# A nanobody against ribosomal protein bS6

The starting design is a nanobody that lays all three CDR loops against the strands and an adjoining loop of its target, bacterial small ribosomal subunit protein bS6. Nothing here has been measured: every structure and outcome is a prediction.

Target sequence: MPKLKNKKTIKKVAKVEAQPIELRGYDAVVIVSSKVKSEKRLEVIEGIKKVIEKLGGKLNKTDEMGLRDLAYTIAGEQSGWYAGLEVVLNPLTCAKFEESLKQNKNILRHLLIKK

Starting nanobody: QVQLVESGGGLVQAGGSLRLSCAASGNISPLNRMGWYRQTPGSQRELVATIRRTVFGYAGNTNYVDSVKGRFTISGDNAKNTVYLQMSSLKPEDTAVYYCNLRFIDVETGRRENYWGQGTQVTVSS

Backbone model:
Amino acid sequence: MPKLKNKKTIKKVAKVEAQPIELRGYDAVVIVSSKVKSEKRLEVIEGIKKVIEKLGGKLNKTDEMGLRDLAYTIAGEQSGWYAGLEVVLNPLTCAKFEESLKQNKNILRHLLIKK
Amino acid sequence: QVQLVESGGGLVQAGGSLRLSCAASGNISPLNRMGWYRQTPGSQRELVATIRRTVFGYAGNTNYVDSVKGRFTISGDNAKNTVYLQMSSLKPEDTAVYYCNLRFIDVETGRRENYWGQGTQVTVSS
Repeated sequence: MPKLKNKKTIKKVAKVEAQPIELRGYDAVVIVSSKVKSEKRLEVIEGIKKVIEKLGGKLNKTDEMGLRDLAYTIAGEQSGWYAGLEVVLNPLTCAKFEESLKQNKNILRHLLIKK
Repeated sequence: QVQLVESGGGLVQAGGSLRLSCAASGNISPLNRMGWYRQTPGSQRELVATIRRTVFGYAGNTNYVDSVKGRFTISGDNAKNTVYLQMSSLKPEDTAVYYCNLRFIDVETGRRENYWGQGTQVTVSS
């Protein structure tokens, strides 16, 4: 059987820097300040949703986890309202999203984890 | 603060079944990873199975070492912060101390946390 030189040539070793424009899934937890009254907490989440949409993403689901005592006082508060968020974002916008959470006075802490 | 309580180990004949449980308590991130590792004397701890807790809870997102695929199933109970390892078709080479593991990033501090249980002995006789 002679040599075969067919299959390997389809491997284009292109130094292609194709921007991954695909949206990807993330899980987030936010701790909302206990100073935000219970009837206003979903407005905080709605604000987060609008930021996500401006970044071209989508908020798929919110899990209201409720008030929890904090292990340490944060900004003078001994409790915070936890919410879980399923978020779809362009990976390139994650830093802007996290920065918006850091600057939100109603959010004590956040965590963003790629799915 | 965080505690892991393991149960369900014991002696079983080859071909038999056991179910391990690991209940986690304390201030735990709702986004976490739990799992089981096992160790025999003179060897390093090896992964057996893990499961991730997402915003939807423990819903898939499992990983298994090849030697237990099809025989072991990891699952979780969201309300109890408990994971289970259902072990079936047990073989003598499954004999080991099984350790529960919990890992998460603490949302309040941003620190990575890693906790281990005390271990439970599983002995499979031929």

Numbering runs sequentially along each chain, without an antibody scheme. In CDR1, the binder's Pro30 and Leu31 share the target's Val29. In CDR2, Val55 and Phe56 lie near the target's Gly84 and Glu86. In CDR3, Val107 rests on a largely hydrophobic patch, while Glu108 hydrogen-bonds to the target's Tyr82 and the backbone of Ala71 and Tyr72. Each round alters the current lead, the best design so far.

## CDR1 and the margins of the interface

Does Pro30Phe in the binder's CDR1 reduce predicted binding?

Result: Yes, sharply. Proline nestles against the target's Val29, Met65 and Tyr82, whereas the phenylalanine variant cannot be placed on the target with confidence. The larger ring may not fit, or the loop may need proline's rigidity.

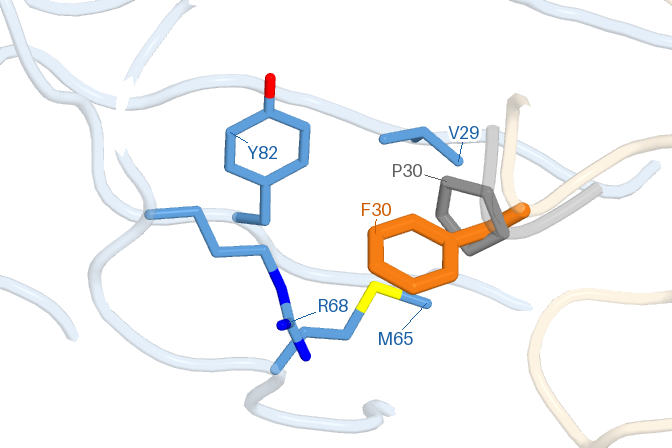
Pro30Phe near the target's Val29, Met65, Arg68 and Tyr82, with the old side chain gray, the new one orange and target residues blue. Each close-up shows one of several predicted models, with close polar atoms joined by dashes; the text follows the consensus of the predictions, so the two can differ.

How does Gly57Ser in CDR2 affect the modelled bound state?

Result: It is destabilised. Neither residue keeps a steady hold on the target, so contacts offer no explanation. Glycine may allow a backbone turn that serine resists.

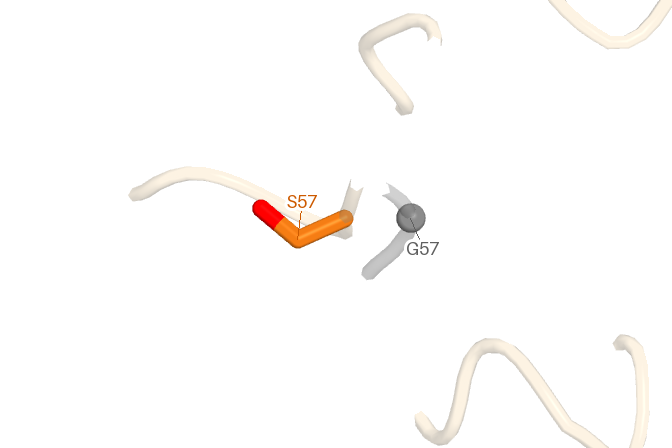
Gly57Ser, with no target residue near enough to draw.

Suppose Asp106Ser is introduced into CDR3. What happens to binding?

Result: It is predicted to improve, and Ser106 joins the current lead. Neither side chain makes lasting contact with the target. Removing the charge might help the loop present the neighbouring Val107 and Glu108, but that is conjecture.

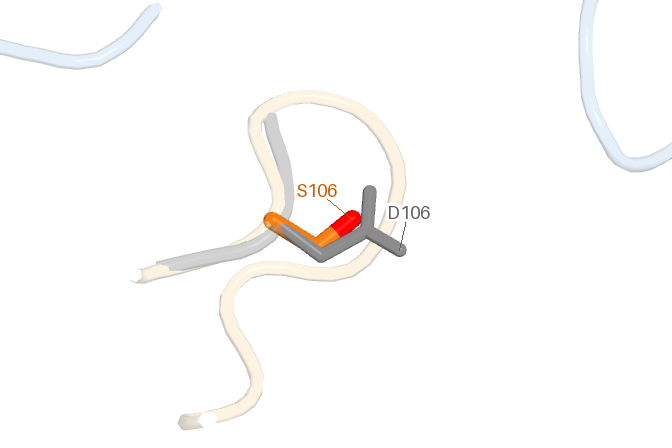
Asp106Ser, with no target residue within drawing range.

Does Pro30Ile weaken predicted binding?

Result: Yes, greatly. Isoleucine still meets the target's Val29 and Met65 but loses Tyr82. Since phenylalanine also fares badly, a greasy side chain seems insufficient, and proline's compact ring or fixed backbone probably matters.

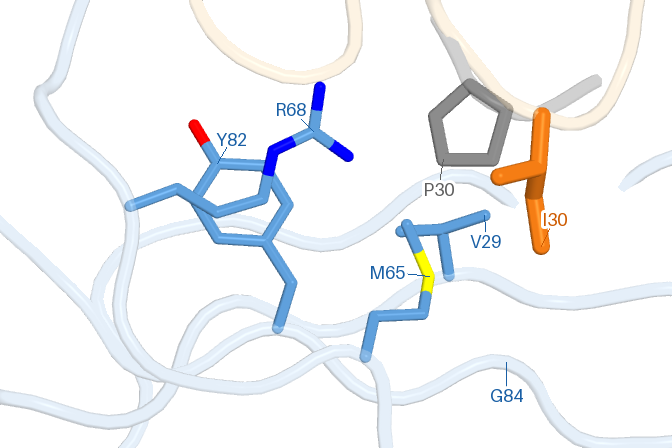
Pro30Ile beside the target's Val29, Met65, Arg68, Tyr82 and Gly84.

What does Ser29Trp in CDR1 do to the computed complex?

Result: It is strongly destabilised. Serine only grazes the target's Leu111. Tryptophan reaches Tyr82, and the binder's Phe56 and Val107 also gain contacts. However, Pro30 leaves the target's Val29 and Tyr82, and the binder's Ile28 loses its backbone hydrogen bond to Arg68. The bulky indole appears to push CDR1 out of place.

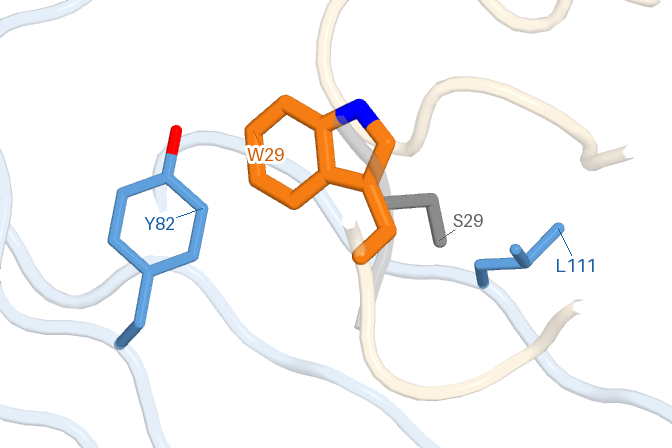
Ser29Trp with the target's Tyr82 and Leu111.

## Around the target's Asp27 and Leu111

Suppose the binder receives Thr54Ser + Ile105Leu. What becomes of binding?

Result: It is expected to weaken. In CDR2, serine skims the target's Asp27 as threonine does, and in CDR3, leucine keeps the contact with Leu111. Elsewhere, the binder's Pro30 slips off Tyr82 and Val55 off Leu85. Both substitutions remove a β-branch, which could loosen the loops, but neither can be blamed alone.

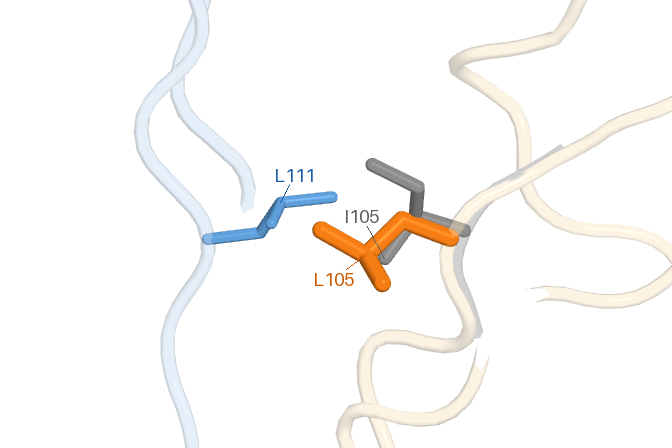
Ile105Leu, one of the two substitutions, against the target's Leu111.

Does Leu31Asp + Ile105Val reduce predicted binding?

Result: No, it increases it, and both enter the current lead. Leu31 in CDR1 touches the target's Asp27, Val29 and Ile113. Aspartate keeps only the packing on Ile113 and sits near the like-charged Asp27, normally a penalty. Val105 still meets Leu111.

The surroundings also shift. The binder's Asn27 gains a hydrogen bond to the backbone of the target's Asp69, Val55 moves onto Met65, and Phe56 reaches Asp27. This rearrangement may outweigh the repulsion, though the round cannot divide the credit.

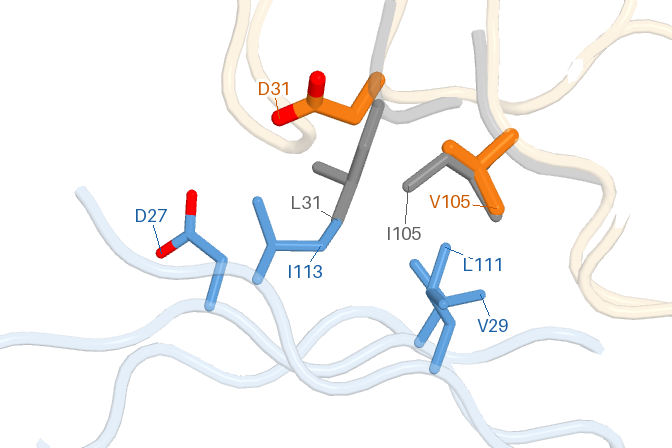
Leu31Asp + Ile105Val among the target's Asp27, Val29, Leu111 and Ile113.

How does Asp31Leu, with Val105 retained, affect the modelled bound state?

Result: It is destabilised. Leucine recovers its packing on the target's Asp27 and Val29, but the binder's Asn27 lets go of Asp69 and Ala71. This isolates position 31: alongside Val105, aspartate is preferred despite its charge, perhaps through its effect on how CDR1 sits.

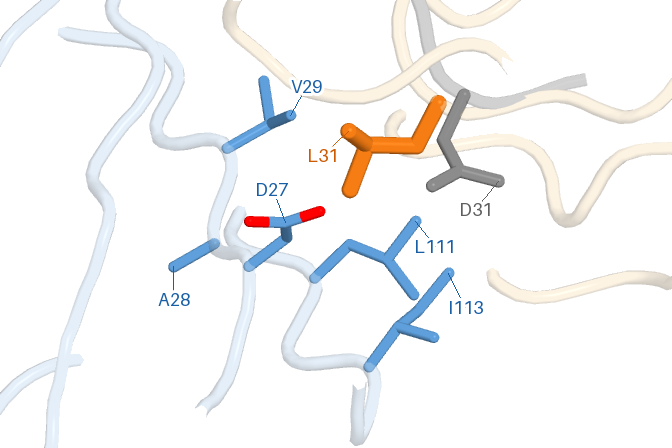
Asp31Leu near the target's Asp27, Ala28, Val29, Leu111 and Ile113.

Suppose Val55Leu is made in CDR2. What happens to binding?

Result: It is predicted to weaken. Valine lies on the target's Met65 and Gly84. Leucine trades Met65 for Asp27 and Leu85 and adds a backbone hydrogen bond to Asp27. Meanwhile, the binder's Asn27 and Ile28 lose their hydrogen bonds to Asp69 and Arg68. The longer side chain seems to gain locally at CDR1's expense.

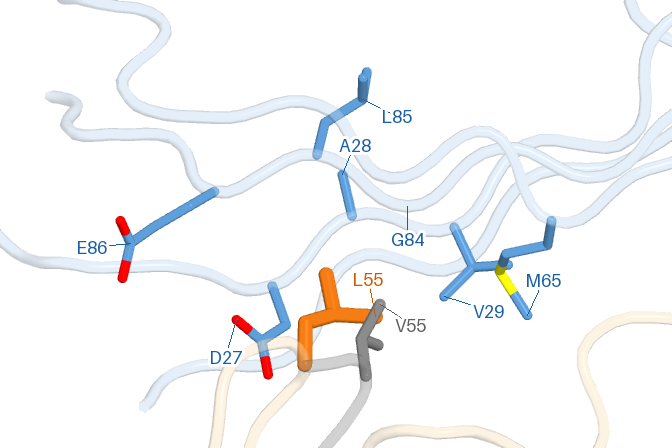
Val55Leu with target residues including Asp27, Met65, Gly84 and Leu85.

## The flanks of CDR1 and CDR2

Does Ile28Gln in CDR1 lower predicted binding?

Result: Yes, markedly. Ile28 hydrogen-bonds to the target's Arg68 through its backbone, while glutamine scarcely reaches that residue. The binder's Asn27 and Phe56 also shed contacts. A backbone bond can depend on the side chain, and isoleucine may brace the loop in the required shape.

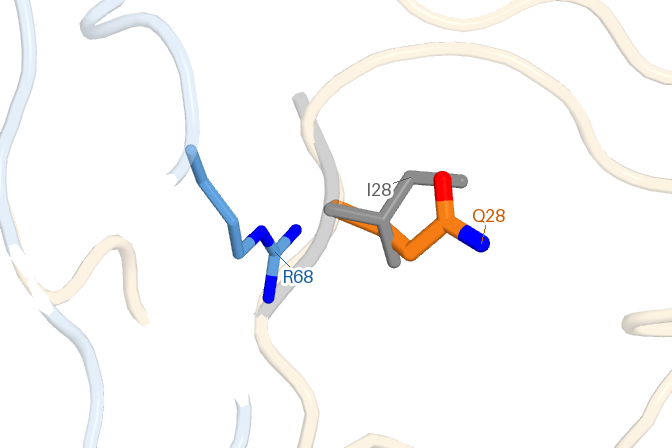
Ile28Gln next to the target's Arg68.

What effect does Tyr58Phe in CDR2 have on the computed bound state?

Result: It is destabilised. Neither ring engages the target consistently, and the binder's Val55 even gains a contact with Asp27. The interface does not explain the cost of removing the hydroxyl.

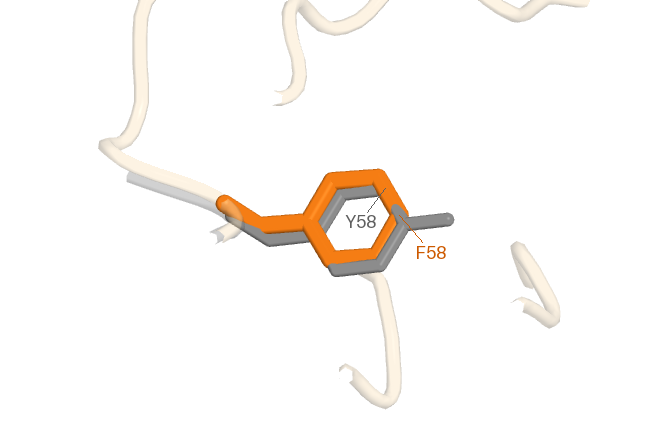
Tyr58Phe, too far from the target for any of its residues to be drawn.

## CDR3 and CDR2 on the target's strands and loop

Suppose Val107Ile is introduced into CDR3. How does binding respond?

Result: It is expected to weaken greatly. Valine fits against the target's Val29, Ile31, His110 and Leu111. Isoleucine loses His110, and the binder's Asn27 loses its bond to Asp69. The site apparently has no room for an extra carbon.

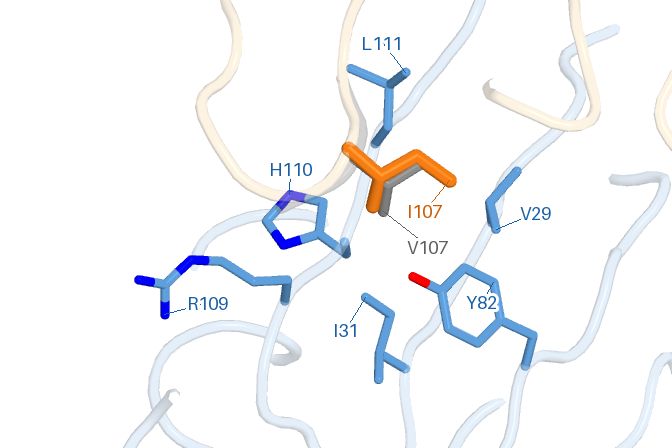
Val107Ile among the target's Val29, Ile31, Tyr82, Arg109, His110 and Leu111.

Does Arg52Phe in CDR2 reduce predicted binding?

Result: Yes, by a wide margin. Arginine just brushes the target's Ile113 and Lys114, and phenylalanine brushes only Ile113. The binder's Asn27 comes away from Asp69 and Ala71, and Phe56 from Asp27. Such light direct contact explains little, though arginine's charge may ease the crowding of the binder's Asp31 and the target's Asp27.

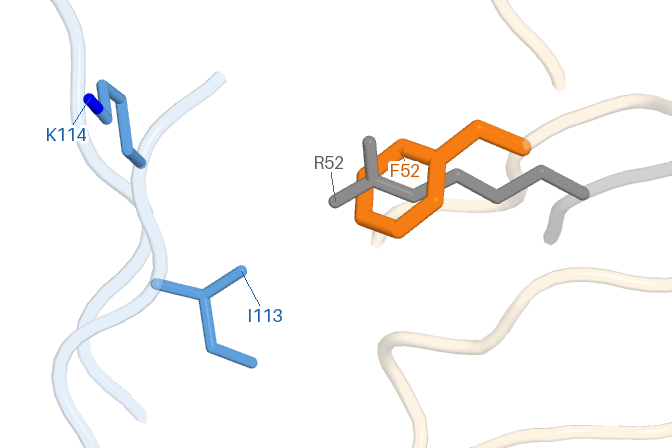
Arg52Phe beside the target's Ile113 and Lys114.

How does Glu108Asp in CDR3 change the modelled bound state?

Result: It is severely destabilised. Glutamate packs along the target's Leu70, Ala71 and Ile74 and hydrogen-bonds to Ala71, Tyr82 and Arg109. Aspartate keeps the Ala71 bond and makes a backbone bond to Tyr72, but gives up the rest. With the charge unchanged, reach is the likely issue.

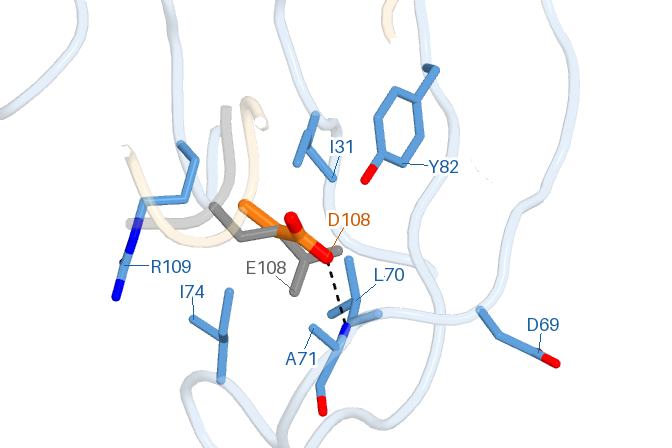
Glu108Asp with target residues including Leu70, Ala71, Ile74, Tyr82 and Arg109.

Suppose the binder receives Pro30Glu + Glu108Asp. What happens to binding?

Result: It is predicted to fall steeply. In the current lead, Pro30 rests on the target's Met65 and Glu108 grips the loop around Ala71. The variant has no reliable placement, so its contacts cannot be read. Glu108Asp is already costly alone, leaving the share of Pro30Glu uncertain.

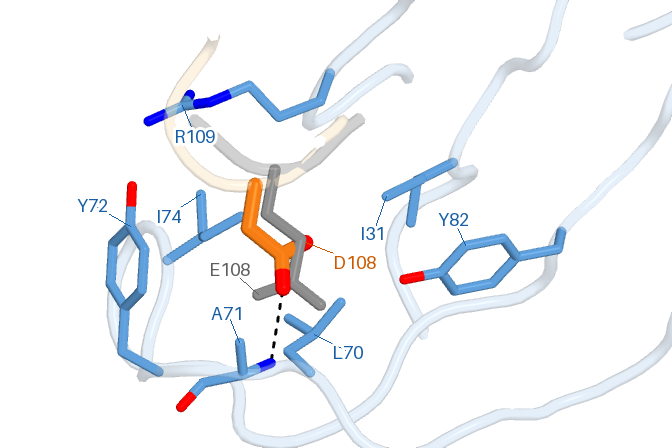
Glu108Asp, one of the two substitutions, near the target's Leu70, Ala71, Tyr72, Tyr82 and Arg109.

Does Phe56Leu in CDR2 reduce predicted binding?

Result: No, it increases it, and this variant becomes the current lead. Phenylalanine spreads over the target's Asp27, Lys61, Asp63, Gly84, Leu85 and Glu86, while leucine touches only Lys61 and Glu86. The binder's Asn27 swaps its bond to Asp69 for one to Arg68, and Pro30 regains Val29. A smaller side chain on this charged patch may let the other loops settle.

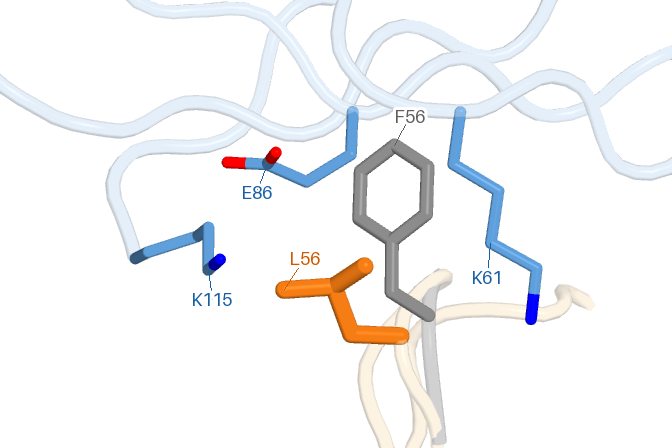
Phe56Leu near the target's Lys61, Glu86 and Lys115, with the old binder laid onto the new pose.

## What bS6 wants from a binder

The best design overall carries Leu31Asp + Phe56Leu + Ile105Val + Asp106Ser. It is predicted to bind far better than the start, with a confidently modelled interface.

Final nanobody: QVQLVESGGGLVQAGGSLRLSCAASGNISPDNRMGWYRQTPGSQRELVATIRRTVLGYAGNTNYVDSVKGRFTISGDNAKNTVYLQMSSLKPEDTAVYYCNLRFVSVETGRRENYWGQGTQVTVSS

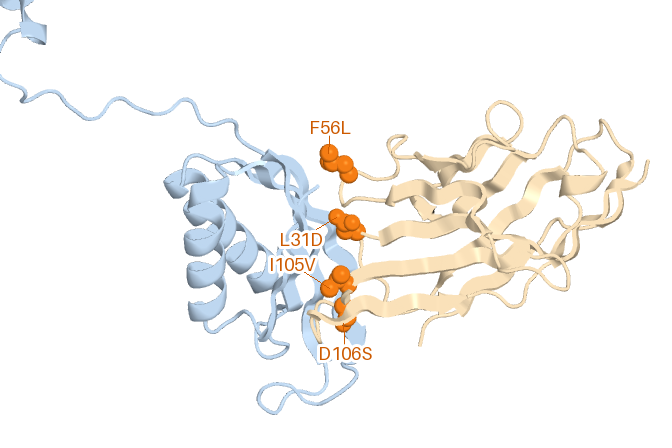
The whole final complex, with the target pale blue, the binder pale orange and side chains that differ from the start as orange spheres.

In CDR3, the predictions favor a compact valine at binder position 107, on the target's Val29, Ile31 and Leu111. They also favor glutamate at 108, long enough to reach Tyr82 while bonding to the loop at Ala71. Serine is preferred to aspartate at 106, and valine is compatible with 105, though untested alone.

In CDR1, they favor proline at 30 against the target's Val29 and Met65, isoleucine at 28 with its backbone bond to Arg68, small serine at 29, and aspartate over leucine at 31.

In CDR2, they favor modest aliphatic side chains, with Val55 on the target's Gly84 and Leu56 on Lys61 and Glu86. Arg52, Gly57 and Tyr58 are worth keeping, even though the last two make no steady contact.

The changes to avoid are added bulk at binder positions 29, 55 and 107, replacement of Pro30, and shortening of Glu108. On this target, a larger side chain that gains contacts locally can cost the binder its fit elsewhere.